The target is a FabA-like domain protein from Prevotellaceae: MKLKDNFYTIENATHDADNHVFDVRLNPSHAIYAAHFPDNPITPGACTLQMVGELTEEVAAKPLQLACAKNVKYLAPLTPMATPCPTFALNIRQETNSWLVKAEVKNGEQVFAKLSLVYE

The starting binder is an antibody Fv: VH: QVQLVQSGAEVKKPGASVKVSCKASGYTFTNSYMHWVRQAPGQGLEWMGTISLKSGKTNYAQKFQGRVSMTRDTSTSTVYMELSSLRYEDTAVYYCARGLVWTYGGSTFGLGGGFHYWGQGTLVTVSS VL: QSVLTQPASVSGSPGQSITISCTGTSSDVGGYIIFSWYQQHPGKAPKLMIYEVLLRASGVSSRFSGSKSGNTASLTISGLQAEDEADYYCFSIDTSGNQVFGGGTKLTVL

Modelled complex:
Amino acid sequence: MKLKDNFYTIENATHDADNHVFDVRLNPSHAIYAAHFPDNPITPGACTLQMVGELTEEVAAKPLQLACAKNVKYLAPLTPMATPCPTFALNIRQETNSWLVKAEVKNGEQVFAKLSLVYE
Amino acid sequence: QVQLVQSGAEVKKPGASVKVSCKASGYTFTNSYMHWVRQAPGQGLEWMGTISLKSGKTNYAQKFQGRVSMTRDTSTSTVYMELSSLRYEDTAVYYCARGLVWTYGGSTFGLGGGFHYWGQGTLVTVSS
Amino acid sequence: QSVLTQPASVSGSPGQSITISCTGTSSDVGGYIIFSWYQQHPGKAPKLMIYEVLLRASGVSSRFSGSKSGNTASLTISGLQAEDEADYYCFSIDTSGNQVFGGGTKLTVL
Repeated sequence: MKLKDNFYTIENATHDADNHVFDVRLNPSHAIYAAHFPDNPITPGACTLQMVGELTEEVAAKPLQLACAKNVKYLAPLTPMATPCPTFALNIRQETNSWLVKAEVKNGEQVFAKLSLVYE
Repeated sequence: QVQLVQSGAEVKKPGASVKVSCKASGYTFTNSYMHWVRQAPGQGLEWMGTISLKSGKTNYAQKFQGRVSMTRDTSTSTVYMELSSLRYEDTAVYYCARGLVWTYGGSTFGLGGGFHYWGQGTLVTVSS
Repeated sequence: QSVLTQPASVSGSPGQSITISCTGTSSDVGGYIIFSWYQQHPGKAPKLMIYEVLLRASGVSSRFSGSKSGNTASLTISGLQAEDEADYYCFSIDTSGNQVFGGGTKLTVL
């Protein structure tokens, strides 16, 4: 299932060399929140992971497969009520047959997640 | 360290009810869930339902709706699962299971945060 | 009704890598985004190996890794060892909030 334009929307994107910064808006009414966190809506880590992949595909302009997760850390709960518009800052480097991605999910100084991933 | 200790094995007749307890020890936070999972002999795992330790709200698998009741007693850190109108097919090991609570540098918990702690299991046998 | 489909069995030799697949039906909003994997040895309670698609539970060897493509999750075990012989269950949550286990895969180490 694709999350873009359903679970989140891209409100702004800037691209400078390998650095790609996406400001996204989370959908707090999305069924995922009620189905996974009935007492208190929190963005599931798996959703953050899939969003990074989808945003990387925007840059690569083609479908990608996650080949390796070198490091994934969820540092603070990303709640759609407190942080409706987080920033996904991606450093994307293309190798011969792979895409090396370092992602930081943040709102100002607050960091919610850091991911180091390899796509093919 | 979190431990989940369940009540002992039960033998019941068809049509009866069984109530299995699950006592949590160690450090317990609000914003956690207790799950009940059963496994019939030689079969796979089957989720029965979940209870919020914070609110007491429950979500039951449709198969068990109307026959299962889950409650918790926060003063004793104990969760109960009661299954009524027992059938031979209800013969199974019944497990309670619980996920982690949020910690700095750790994972955020919800229903999909994984079942990190499991009770030892309670065998319920339904026979004439 | 939600279903997670796993192969009934998988085998490998010591030192090899194997992958166990878990495929969900994609009919509902939000379904099959979150996946977990459980190992179960005979007579024992299940043990969480992987949660949130790819996070290892505490004390789980780095030989175990998780991934996902669409509605299919994969558990990969590298450097296969005799102790890895067990039943493996995937887990996810459907769009109605029902928690769902796969049918299980028996891993044999030859």

HC and LC mark its heavy and light chains, each numbered sequentially; residues without a chain label belong to the target. All structures and effects here come from computational prediction, and real binding may differ.

The site spans helices, strands and loops. Initially, the HC meets the loop from Pro38 to Ile42, together with His36, Ala76 and Pro77. The LC covers the helix beginning at Gly45 and the strand bearing Val72 and Tyr74.

When leucine is put in place of HC Trp102, in CDR-H3, predicted affinity rises. The tryptophan rests against Ala76 and Pro77, whereas the leucine finds no steady partner. HC Leu111 also leaves His36 and Pro38 for Phe37. These contacts do not explain the gain, but the change is carried forward.

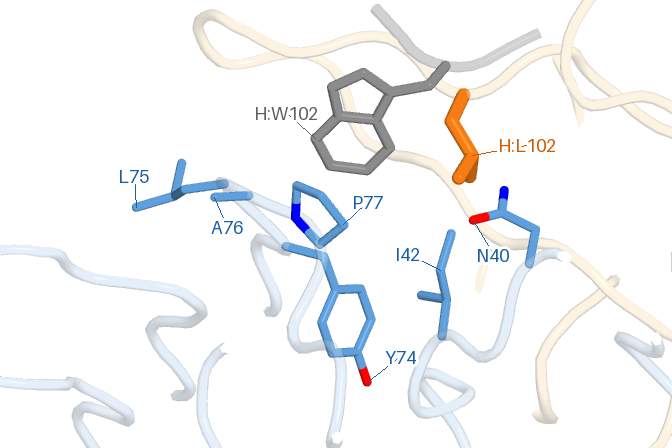
Leucine (orange) in place of HC Trp102 (gray), near target Ala76 and Pro77 (blue). These views use one predicted model apiece and draw its polar contacts as dashes; some don't hold up in repeat predictions, and the text doesn't count them.

Consider phenylalanine in place of both HC Leu102 and LC Glu52. Relative to the best design so far, predicted affinity is sharply lowered. HC Phe102 reaches Leu75 through Pro77, but the pose shifts, and LC Phe52, in CDR-L2, cannot reproduce the glutamate's hydrogen bonds to the Gly45 and Ala46 backbone. Its added packing against Leu49 and Tyr74 may be poor compensation.

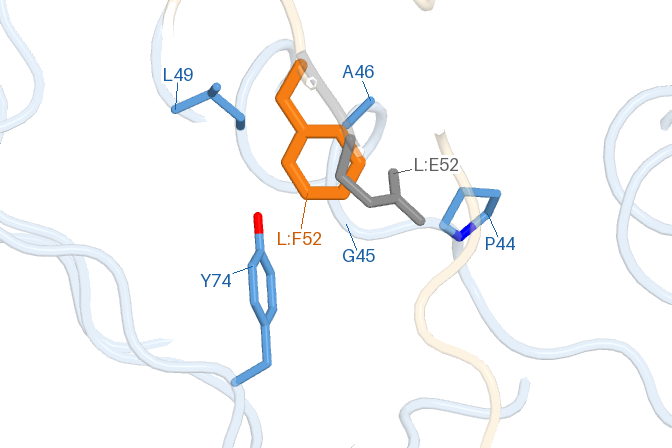
Phenylalanine in place of LC Glu52, near Gly45, Ala46, Leu49 and Tyr74.

In terms of predicted binding, leucine in place of both LC Glu52 and LC Asp94 makes the binder far inferior to the best design so far. LC Leu52 touches Ala46 without hydrogen bonding, while LC Leu94, in CDR-L3, loses a marginal contact with Ile32. A carboxylate suits the exposed backbone amides at the start of a helix, so its loss is a plausible cause, although neither design isolates it.

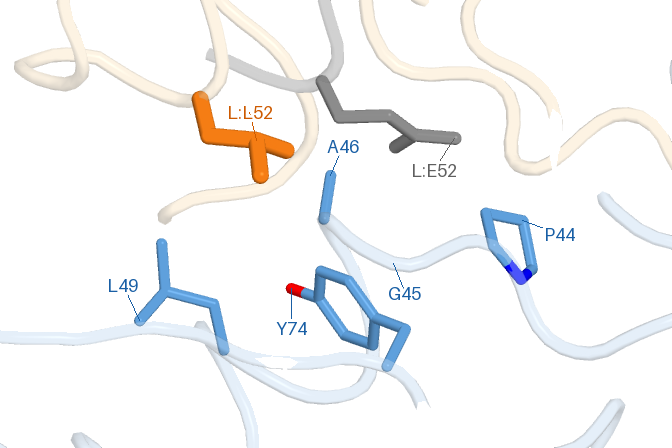
Leucine in place of LC Glu52, near Gly45 and Ala46.

With proline in place of HC Leu111 and threonine in place of LC Val53, computed affinity falls. The proline, in CDR-H3, trades Phe37 for Ile42, Pro44 and Gly45. The more polar threonine, in CDR-L2, gives up Leu49, and LC Leu55 loses Val72. Thinner cover of this hydrophobic patch may contribute.

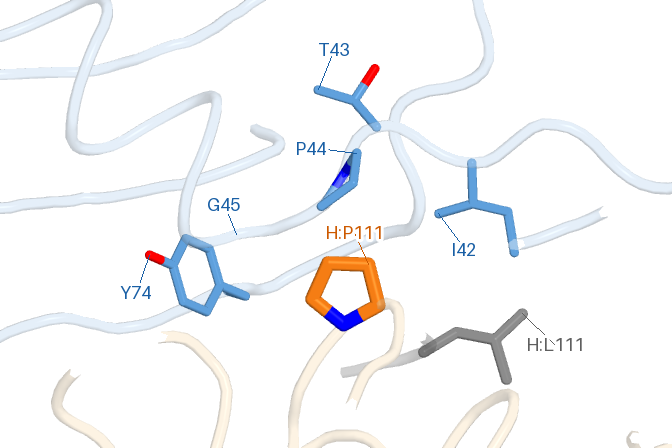
Proline in place of HC Leu111, near Ile42, Pro44 and Gly45, with the earlier binder overlaid on the new pose.

Consider arginine in place of LC Leu54, also in CDR-L2. Modelled affinity drops far below that of the best design so far. The arginine retains Leu49, but both it and LC Leu55 lose Val72, suggesting that a long, charged side chain fits this nonpolar surface badly.

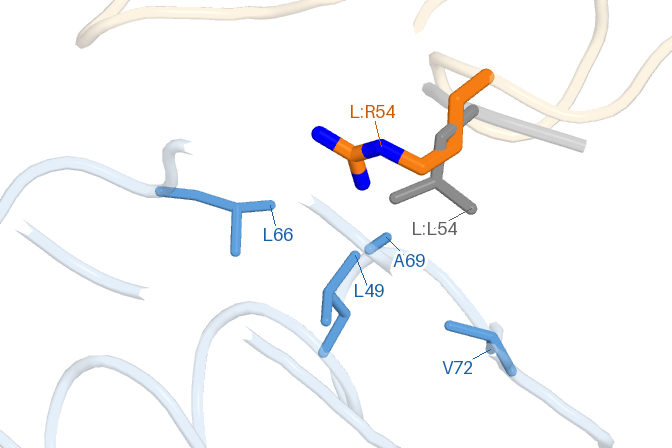
Arginine in place of LC Leu54, near Leu49 and Val72.

For binding the target, leucine in place of HC Ser52 is expected to be inferior to the best design so far. This CDR-H2 serine hydrogen bonds to Asp39; leucine has no hydroxyl and makes no lasting contact. HC Tyr33 also loses its bond to Asp39 and its packing against Pro38, so the small serine probably supports a wider polar arrangement.

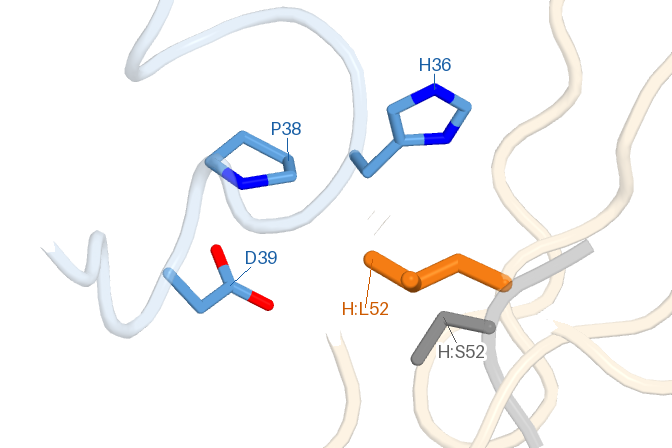
Leucine in place of HC Ser52, near Pro38 and Asp39.

When leucine goes in place of LC Ile33, in CDR-L1, predicted affinity declines. The side chain moves from Ala46 and Cys47 to Leu3 and Gln50, and CDR-H3 loses contacts with Phe37 and Pro77. Since the two residues are similarly hydrophobic, branching seems to matter here.

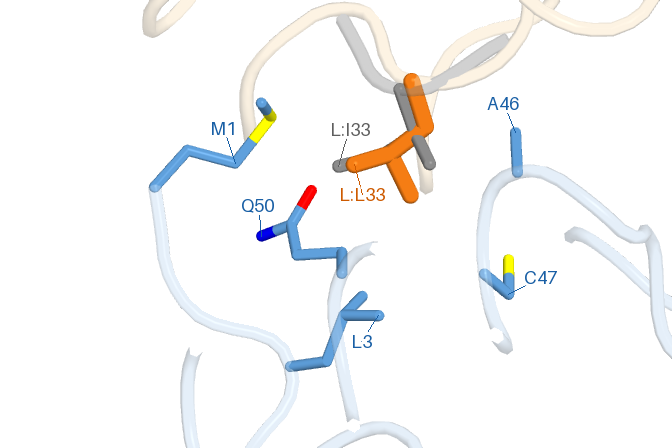
Leucine in place of LC Ile33, near Leu3, Ala46, Cys47 and Gln50.

Consider proline in place of HC Gly112 with valine in place of LC Ile34. Relative to the best design so far, computed affinity is raised. Where the CDR-H3 glycine only grazes Phe37, proline lies against both His36 and Phe37, while HC Leu111 releases the latter. The CDR-L1 valine meets His36 instead of Pro44 and Ala46. Proline may stiffen the loop while offering these rings a nonpolar face, but the changes cannot be credited separately. Both are kept.

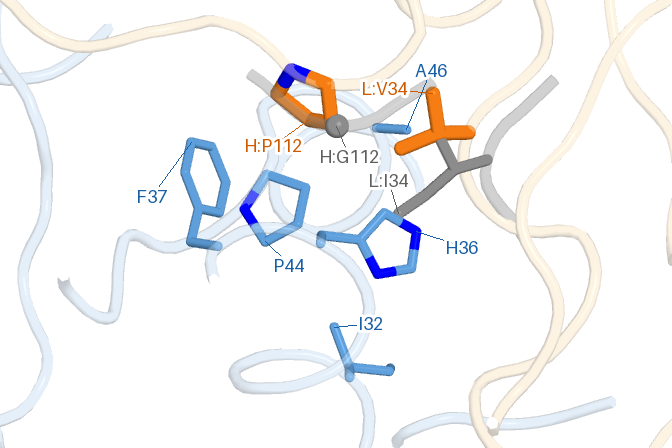
Proline in place of HC Gly112 and valine in place of LC Ile34, near His36, Phe37, Pro44 and Ala46.

In modelled binding, valine in place of HC Gly110 with leucine in place of LC Asp28 leaves the binder far behind the best design so far. The CDR-H3 position still just brushes Phe37, and the CDR-L1 position still has no steady partner. The contacts offer no explanation; altered loop conformation is one possibility.

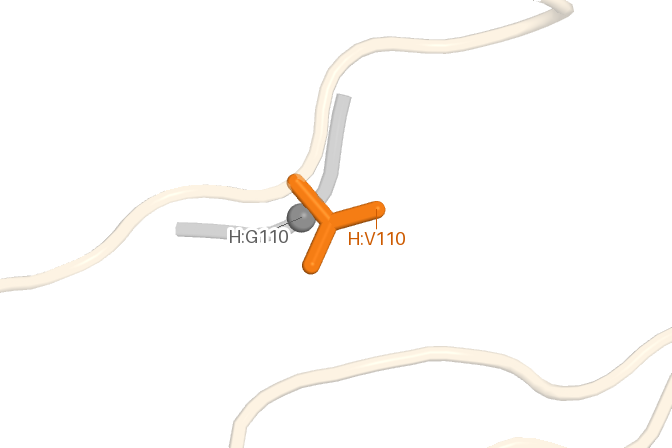
Valine in place of HC Gly110.

With arginine in place of HC Gly110 and leucine in place of LC Gly97, predicted affinity falls steeply. The arginine only skims Phe37 and Ile42. The CDR-L3 leucine gains packing against Ala31 and Ala35 and a backbone hydrogen bond to His36, yet HC Tyr33 loses its packing against Pro38 and Asp39, and LC Val34 leaves His36. Both designs that replace HC Gly110 fare badly, hinting that its backbone freedom matters.

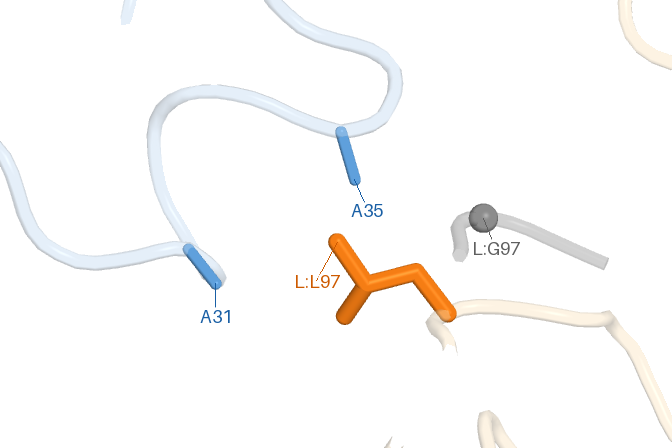
Leucine in place of LC Gly97, near Ala31 and Ala35.

In terms of expected binding, tryptophan in place of HC Leu102 with aspartate in place of LC Gly31 makes the binder superior to the best design so far. The leucine by now touches Pro77, but the broad indole extends from Tyr74 through Pro77. The CDR-L1 aspartate, like the glycine, scarcely reaches Met1, while LC Val29 gains Leu3 and LC Thr95 gains Ala31. Since removing this tryptophan helps in the starting binder, either its value depends on its surroundings or the aspartate supplies the gain. Both changes are retained.

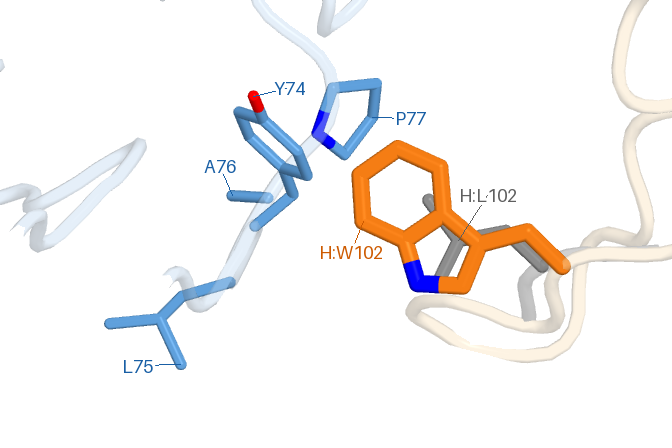
Tryptophan in place of HC Leu102, near Tyr74, Leu75, Ala76 and Pro77.

When phenylalanine is put in place of LC Gly30 and leucine in place of LC Thr95, computed affinity decreases. The CDR-L3 leucine keeps Ala31 and adds Ile32. The phenylalanine, however, loses the glycine's faint contacts with Met1, His30, Ile32 and His36, and LC Val29 leaves Leu3 and Asn6, perhaps because the ring disturbs CDR-L1.

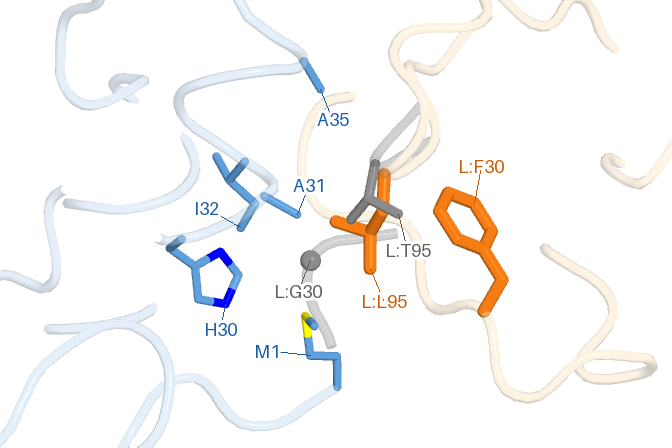
Phenylalanine in place of LC Gly30 and leucine in place of LC Thr95, near Met1, Ala31 and Ile32.

Consider leucine in place of HC Phe109 with methionine in place of LC Asp31. Against the best design so far, predicted affinity is lowered. The smaller CDR-H3 side chain holds Ile42 and Pro77 but loses Asn40, and the methionine only grazes Met1, Lys2 and Gln50. HC Tyr33 also parts from Asp39, and LC Val29 from Leu3. Either change could be responsible.

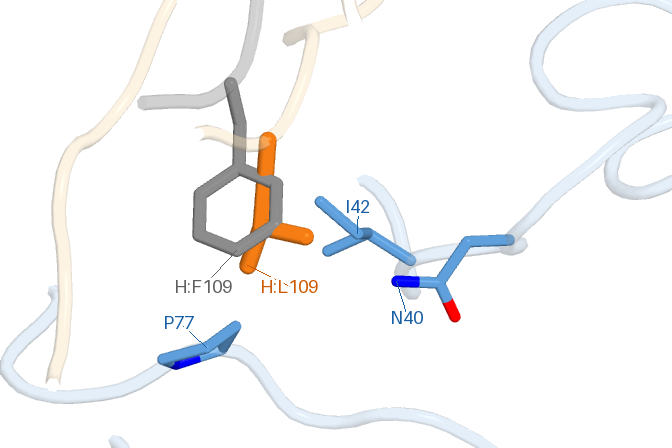
Leucine in place of HC Phe109, near Asn40, Ile42 and Pro77.

In modelled binding, tyrosine in place of HC Phe109 with methionine in place of LC Leu55 puts the binder roughly on par with the best design so far. Tyrosine preserves the contacts with Asn40, Ile42 and Pro77, and methionine those with Val72 and Tyr74, consistent with their similar chemistry. Neither change is adopted.

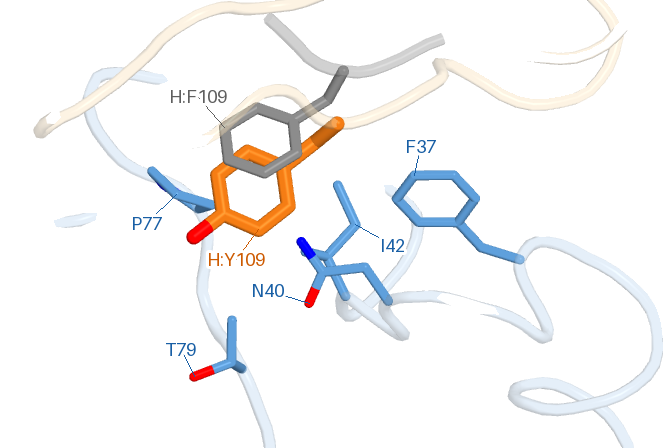
Tyrosine in place of HC Phe109, near Asn40, Ile42 and Pro77.

The best design overall differs from the start by HC Pro112, LC Asp31 and LC Val34. It has a confidently modelled interface and is predicted to bind far better than the starting Fv: VH: QVQLVQSGAEVKKPGASVKVSCKASGYTFTNSYMHWVRQAPGQGLEWMGTISLKSGKTNYAQKFQGRVSMTRDTSTSTVYMELSSLRYEDTAVYYCARGLVWTYGGSTFGLPGGFHYWGQGTLVTVSS VL: QSVLTQPASVSGSPGQSITISCTGTSSDVGDYIVFSWYQQHPGKAPKLMIYEVLLRASGVSSRFSGSKSGNTASLTISGLQAEDEADYYCFSIDTSGNQVFGGGTKLTVL

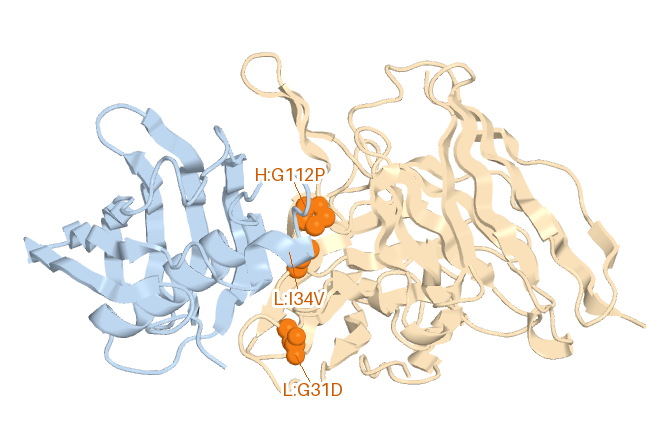
The final complex, with the target pale blue, the binder pale orange and side chains that differ from the start as orange spheres.

Against this target, the predictions favor polar anchors amid closely fitted nonpolar packing. The anchors are LC Glu52 at the Gly45 and Ala46 backbone, and HC Tyr33 and HC Ser52 at Asp39. The packing calls for isoleucine at LC 33, hydrophobic side chains at LC 53 to 55 over Leu49, Val72 and Tyr74, and the compact pair of HC Pro112 and LC Val34 at His36. Aromatic rings appear to suit HC 109 and, in the final setting, HC 102, both near Pro77. The predictions argue against trading the anchors for hydrophobic bulk, placing arginine at LC 54 or, less certainly, enlarging HC Gly110 and LC Gly30.